Student: The target is a DUF2285 domain-containing protein from Bradyrhizobium: MNRPPVDPDVADAAPNESAMTTYDEQHVVTYIRLLQAEGEGADWREVARIVLHIDPEREPERARTAYQSHLARAKWVTEQGRLLRGAGSK

The starting nanobody is: QVQLQESGGGLVQPGGSLRLSCAASGFTGIDLLMSWVRQAPGEGREWVSTILLFGPRTYYADSVEGRFTIARDNVKNTLYLLMDSLKSDDTAVYYCARSVLGSWLDLVYYWGQGTQVTVSS

Structure prediction before any mutation:
């Protein structure tokens, strides 16, 4: 793939790997939207519907799991980026 | 208040080189990527290159791969596009973009004012 997708479909749960994955690279825009939504205090149900494409009224547990795992992954990815850029490289 | 200012454009001959810069200020969110896009007269905007900020990953459109290099200086908060082997088809206004001021409801990138690159013999 030549660039990060803008609005990709998501897995029911984000990766739980200790390293960056191809999934993370394909979902960088998804992660940005989740972090922005959290910072704006958005209702997680609306975020799941719009960003993750899961209807929280029809599939509430699937929506919650997808939201919680992808938000946690977005935060982890952000921290890994900060650590990597600080590891003696400019 | 978010500001993006592109610079470094100009008139060059085919085969020439330019370095574009994008100075950013006023950003308060977490940035995970920065991009360059371009727009030729009468055309839609064309994505050129993206750099991910959580690793060294860079991406290029097929039309520029091998000729352009995207880079970021985190100390200066500046994004660069190094353009080599320029062709007439590279003539466009070049914009830098970040995900900023937009609502999470709509995917929005903040765009600078652009810098003109003209490749002509």
């Amino acid at each position: 793939m030549n660039r990060p997708p803008v609005d990709p479909d998501v897995a029911d749960a984000a990766p739980n790997e200790s390293a960056m994955t191809t999934y993370d690279e394909q979902h960088v825009v998804t992660y940005i939207r989740l972090l922005q939504a959290e910072g704006e205090g958005a209702d997680w149900r609306e975020v799941a519907r719009i960003v993750l494409h899961i209807d929280p009224e029809r599939e509430p547990e699937r929506a919650r799991t997808a939201y919680q795992s992808h938000l946690a992954r977005a935060k982890w990815v952000t921290e890994q980026g900060r650590l990597l850029r600080g590891a003696g490289s400019k | 208040q978010v500001q993006l200012q592109e610079s470094g454009g100009g008139l060059v001959q085919p085969g020439g080189s330019l370095r574009l810069s994008c100075a950013a200020s006023g950003f308060t969110g977490i940035d995970l990527l920065m991009s360059w896009v371009r727009q030729a007269p009468g055309e839609g905007r064309e994505w050129v290159s993206t750099i991910l900020l959580f690793g060294p990953r860079t991406y290029y459109a097929d039309s520029v791969e091998g000729r352009f290099t995207i880079a970021r200086d985190n100390v200066k908060n500046t994004l660069y596009l190094l353009m080599d082997s320029l062709k007439s088809d590279d003539t466009a206004v070049y914009y830098c973009a970040r995900s900023v001021l937009g609502s999470w409801l709509d995917l929005v990138y903040y765009w600078g004012q652009g810098t003109q690159v003209t490749v002509s013999s």

All structures and binding effects here are computed rather than measured, and may be mistaken.

Would S99W disrupt binding to the target?

Tutor: No, it enhances predicted binding and is carried forward. Ser99 in the binder's CDR3 only grazes target Ile32, whereas tryptophan rests against target Val6. Binder Leu33 and Leu52 gain contact with target Pro4, Leu52 leaves target Val28, and binder Trp104 adds a backbone hydrogen bond to target Glu40. The larger ring may settle the whole interface.

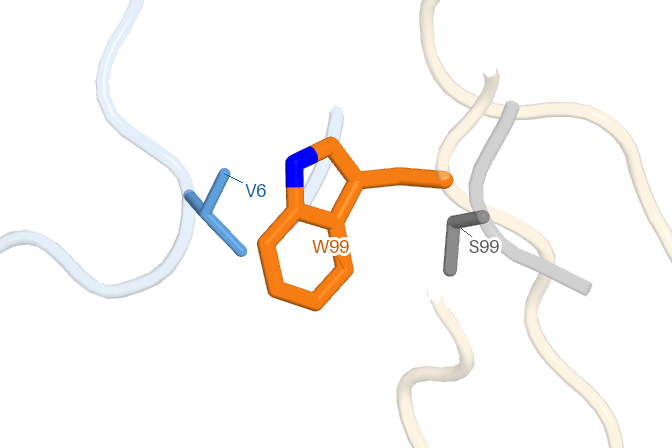
S99W near target Val6, with the old binder laid onto the new pose, the old side chain gray, the new orange and the target blue. In every panel, a dashed line is a polar contact in that particular model; the discussion ignores those that don't recur across predictions.

Student: Is W104F enhancing, neutral or detrimental?

Tutor: Severely detrimental, by prediction. In the parent, CDR3's Trp104 lies against target Gln36, Ala37, Glu40, Ala42, Glu46, Val47, Ile50 and Val51, with backbone hydrogen bonds to Arg33 and Glu40. The phenylalanine candidate has no reliable placement, perhaps because the smaller ring cannot fill that site.

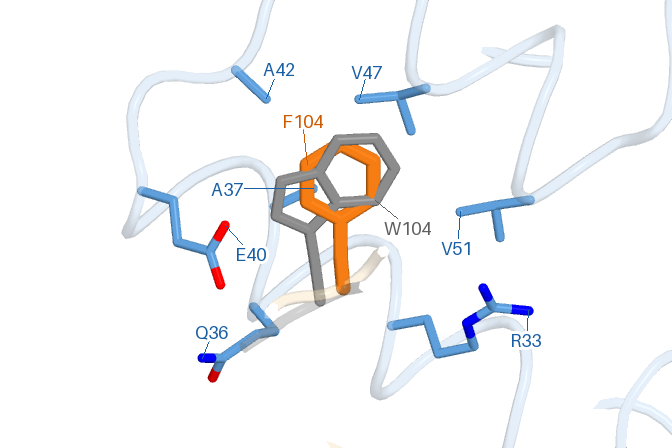
W104F among target Arg33, Gln36, Glu40, Val47 and Val51.

Student: Does R57Y improve binding, or is it a liability?

Tutor: It's a major predicted liability. Arg57 in CDR2 forms a salt bridge with target Glu25, and with tyrosine no convincing complex emerges. A rigid ring may fit poorly where a flexible polar chain sits, so the lost charge need not be the cause.

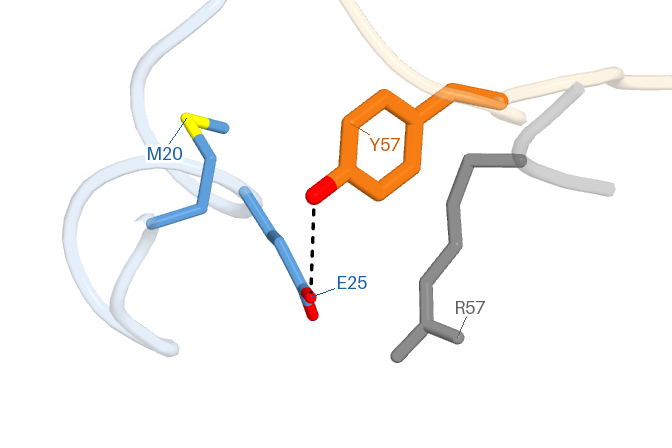
R57Y with target Met20 and Glu25.

Student: Does S103K gain or lose affinity compared with the parent?

Tutor: It loses much of its predicted affinity. CDR3's Ser103 only brushes target Gln36 and Glu40, yet lysine leaves the binding mode uncertain. Even with an acidic residue nearby, a long positive chain may lack room.

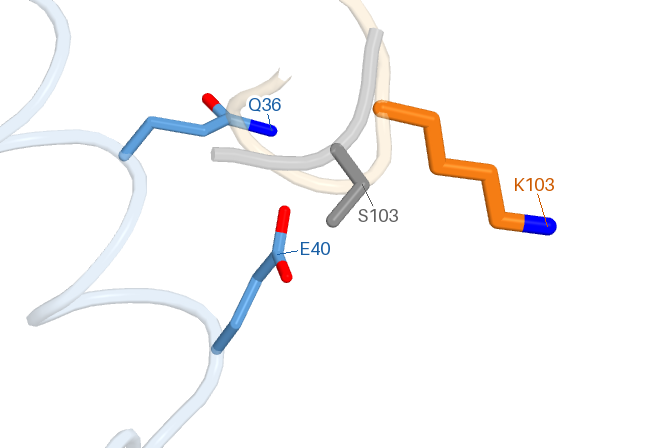
S103K laid onto the parent's pose, beside target Gln36 and Glu40.

Student: Would L53A disrupt binding?

Tutor: No, predicted binding improves greatly, and this candidate becomes the parent. Leu53 in CDR2 hardly reaches target Ile32, and alanine makes no consistent target contact. Shedding unproductive bulk may help the loop sit well, but the contacts don't explain the gain.

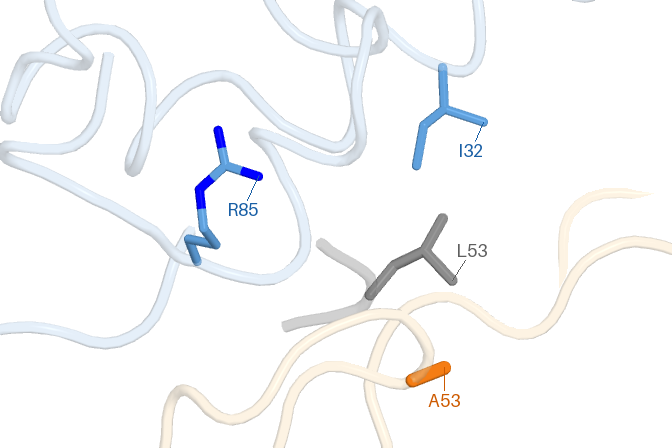
L53A with target Ile32 and Arg85.

Student: How would you classify the effect of L101D on affinity?

Tutor: Strongly detrimental in the model. CDR3's Leu101 nestles against target Ile32, Arg33 and Gln36, while the aspartate candidate finds no dependable pose. Burying a short, charged group there probably costs more than any attraction to Arg33 repays.

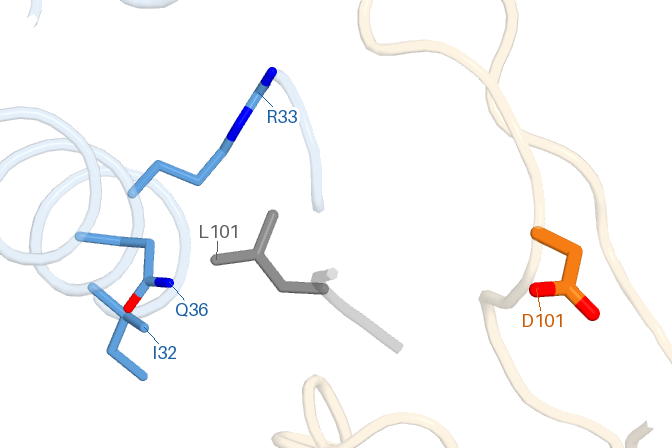
L101D laid onto the parent's pose, near target Ile32, Arg33 and Gln36.

Student: Is W99H an improvement or a liability?

Tutor: A large predicted liability. Histidine at this CDR3 position still meets target Val6, as tryptophan does, so the contacts alone don't account for the drop. The broader, more hydrophobic ring may cover the valine better or support the loop.

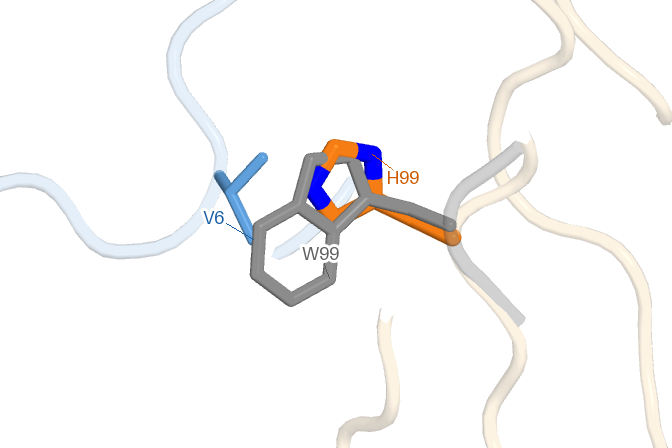
W99H beside target Val6.

Student: Does the L107P candidate gain or lose affinity?

Tutor: It is predicted to lose a great deal. Leu107 in CDR3 touches target Val6 and Arg33, and proline keeps only Arg33. Binder Leu52 regains target Val28, but binder Trp104 loses its backbone hydrogen bond to target Glu40. Proline's constrained backbone may distort the loop.

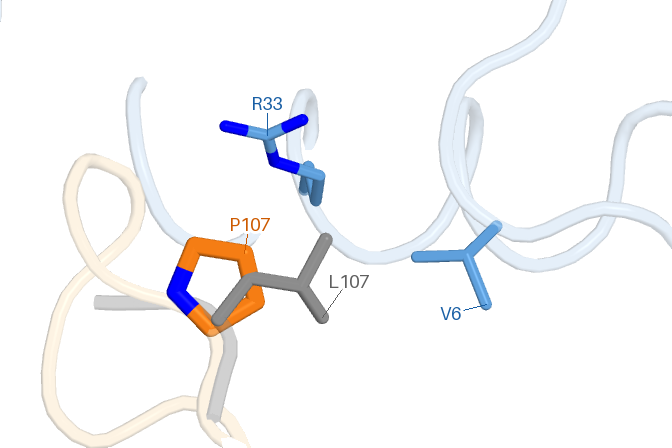
L107P with target Val6 and Arg33.

Student: Would S103Y disrupt binding?

Tutor: Yes, modelled binding is badly disrupted. Binder Ser103 sits lightly beside target Gln36 and Glu40, and with tyrosine the nanobody cannot be placed reliably. Like lysine, the ring may be too large for this spot.

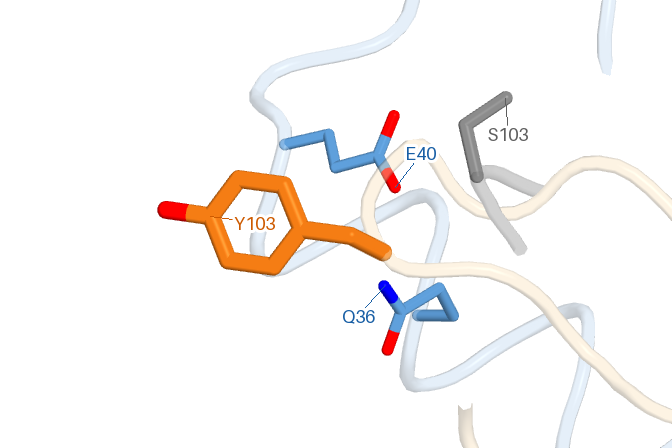
S103Y laid onto the parent's pose, beside target Gln36 and Glu40.

Student: Is F54H enhancing, neutral or detrimental?

Tutor: The prediction is heavily detrimental. CDR2's Phe54 covers a hydrophobic patch of target Val28, Ile32 and Leu83, and histidine yields no well-defined complex. Those side chains offer a polar ring no hydrogen-bond partners, which likely makes it a poor match.

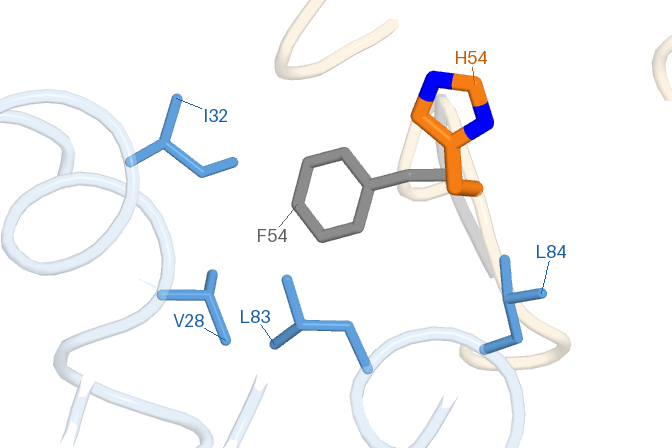
F54H laid onto the parent's pose, near target Val28, Ile32, Leu83 and Leu84.

Student: Does L101I improve binding, or is it a liability?

Tutor: It's predicted to be a serious liability. Isoleucine retains the leucine's contacts with target Arg33 and Gln36 but misses Ile32, and binder Leu32 loses target Val29. The isomers are similarly hydrophobic, so shape seems to matter: isoleucine branches closer to the backbone.

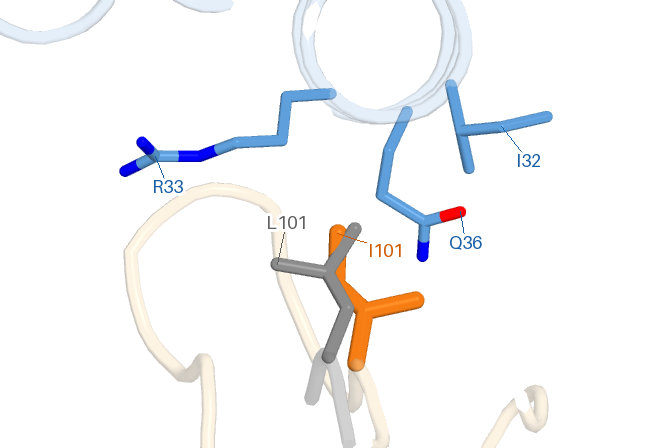
L101I with target Ile32, Arg33 and Gln36.

Student: Does Y59F gain or lose affinity against the parent?

Tutor: Computed affinity falls steeply. Tyr59 in CDR2 lies along target Met1, Asn2, Arg3 and Pro4, while phenylalanine leaves the pose in doubt. Only the hydroxyl is removed, suggesting a polar role, although the contacts show no hydrogen bond for it.

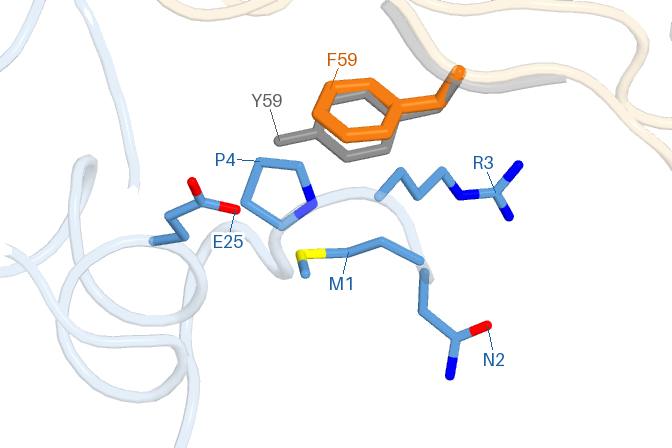
Y59F laid onto the parent's pose, near target Met1 through Pro4 and Glu25.

Student: Would S103E disrupt binding?

Tutor: Yes, a severe disruption is predicted. The serine's glancing contact with target Gln36 and Glu40 gives way to an unsettled complex. Repulsion from Glu40 could contribute, but positive, aromatic and negative replacements all fare badly, pointing more toward size or loop shape.

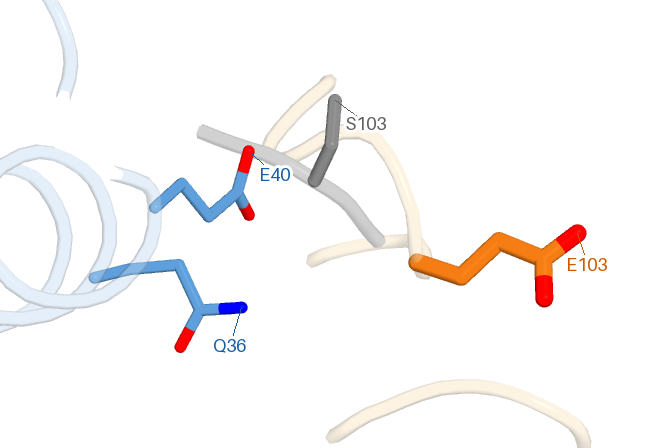
S103E laid onto the parent's pose, beside target Gln36 and Glu40.

Student: How would you classify I30T?

Tutor: Very detrimental to predicted affinity. Ile30 in CDR1 leans on target Ile32. Threonine only skims target Gln36, which in turn loses contact with binder Trp104. The smaller, polar side chain probably covers the hydrophobic helix face less well.

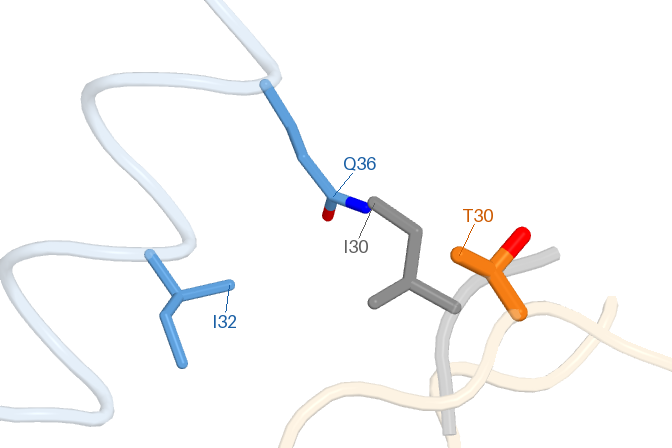
I30T with target Ile32 and Gln36.

Student: Is P56G an improvement or a liability?

Tutor: A predicted liability, though milder than the preceding losses. CDR2's Pro56 rests on target Leu84. Glycine holds no lasting contact, and binder Phe54 loses target Val28. Removing the ring may both shrink the contact surface and loosen the loop.

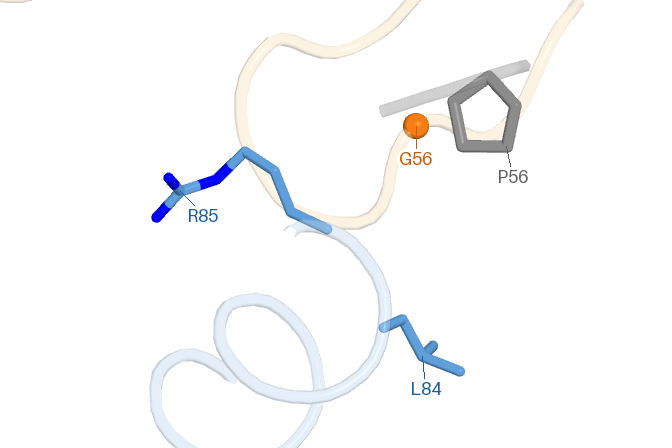
P56G with target Leu84 and Arg85.

Student: Does W104Q gain or lose affinity?

Tutor: It loses heavily in the prediction. Binder Trp104 spans a target site that includes Ala37, Ala42, Val47, Ile50 and Val51, and glutamine gives no trustworthy arrangement. An amide can hydrogen-bond but, like phenylalanine, presumably cannot replace the broad indole surface.

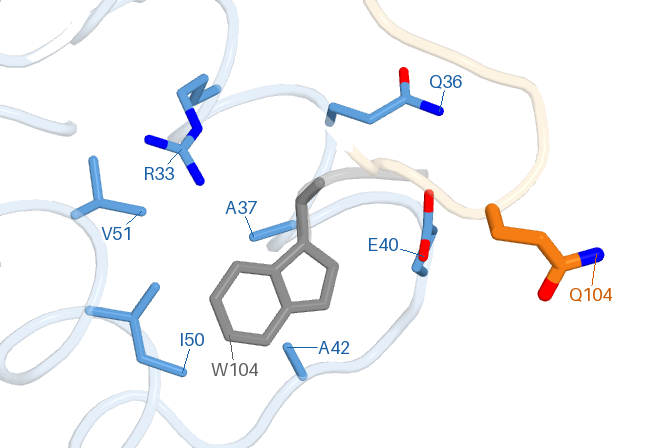
W104Q laid onto the parent's pose, among target Ala37, Glu40, Ala42, Ile50 and Val51.

Student: Would R57N disrupt binding?

Tutor: Yes, expected binding drops sharply. Asparagine cannot form the arginine's salt bridge with target Glu25, and the candidate has no clear docking position. It remains polar but may be too short for this site.

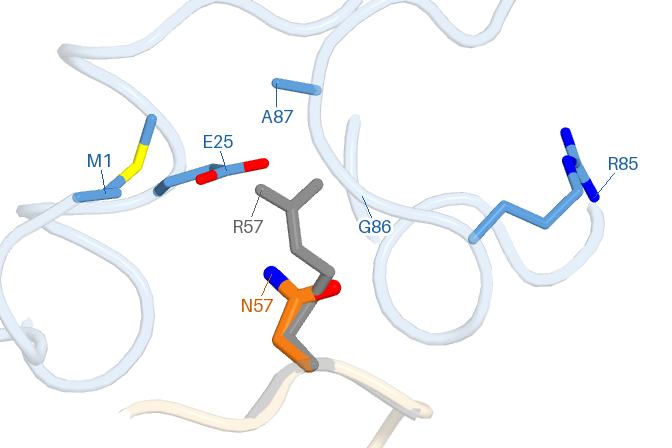
R57N with target Met1, Glu25, Arg85, Gly86 and Ala87.

Student: Is G102R enhancing, neutral or detrimental?

Tutor: Enhancing, by prediction, so it joins the parent. Gly102 in CDR3 scarcely meets target Gln36 and Glu40, and arginine has no persistent target partner. Binder Thr50 gains contact with target Arg3, so the benefit may be indirect, but the contacts leave its cause unclear.

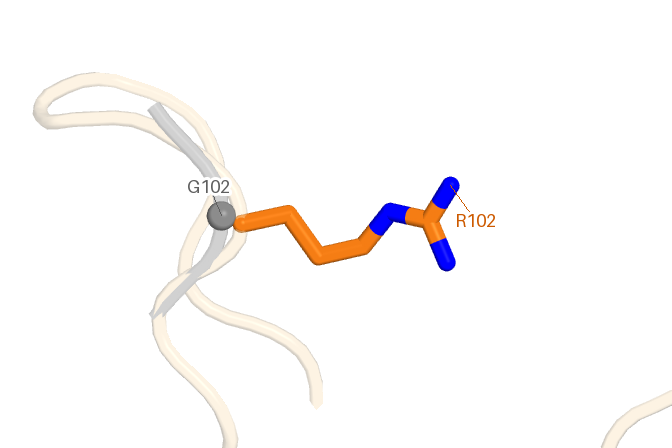
G102R, with no target residue close enough to be drawn.

Student: Does R57Q improve binding, or is it a liability?

Tutor: Neither; predicted binding is about the same, and the parent stays. Glutamine gives up the salt bridge with target Glu25 and makes only faint contact with target Leu83, Arg85 and Gly86. The charge therefore looks dispensable in this parent. Length and flexibility may set glutamine apart from tyrosine and asparagine, although those candidates also lack G102R.

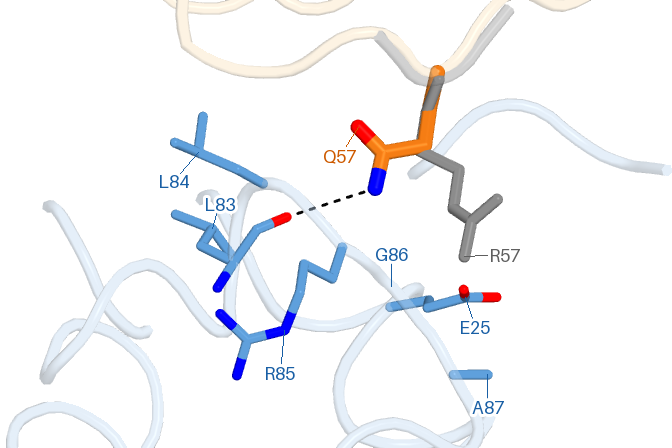
R57Q with target Glu25 and Leu83 through Ala87.

Student: Which candidate is best overall?

Tutor: L53A/S99W/G102R, which has a confidently modelled interface and is predicted to bind far better than the start. Its sequence is: QVQLQESGGGLVQPGGSLRLSCAASGFTGIDLLMSWVRQAPGEGREWVSTILAFGPRTYYADSVEGRFTIARDNVKNTLYLLMDSLKSDDTAVYYCARWVLRSWLDLVYYWGQGTQVTVSS

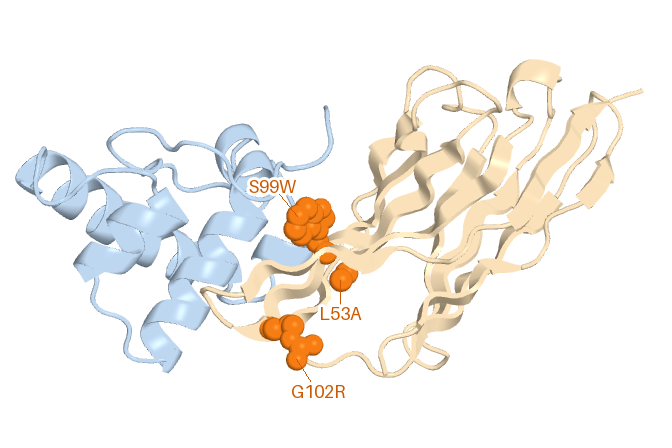
The final complex, with the target pale blue, the binder pale orange and the side chains of L53A/S99W/G102R as orange spheres.

Student: What does this target want from a binder?

Tutor: The predictions favor closely fitted hydrophobic and aromatic side chains. In CDR3, that means Trp104 in the site between the target's helices, Leu101 against target Ile32, and Trp99 and Leu107 on target Val6. In the other loops, binder Ile30, Phe54 and Pro56 cover target Val28, Ile32, Leu83 and Leu84, while binder Tyr59, hydroxyl intact, lines the target's N-terminal residues.

Around these anchors, they favor a binder with small residues at 53 and 103, alanine and serine respectively, arginine over glycine at 102, and a long, flexible polar chain, arginine or glutamine, at 57. They argue against shrinking the aromatic anchors, making hydrophobic contacts polar, enlarging Ser103, shifting the branch at 101, putting proline at 107 or replacing it with glycine at 56.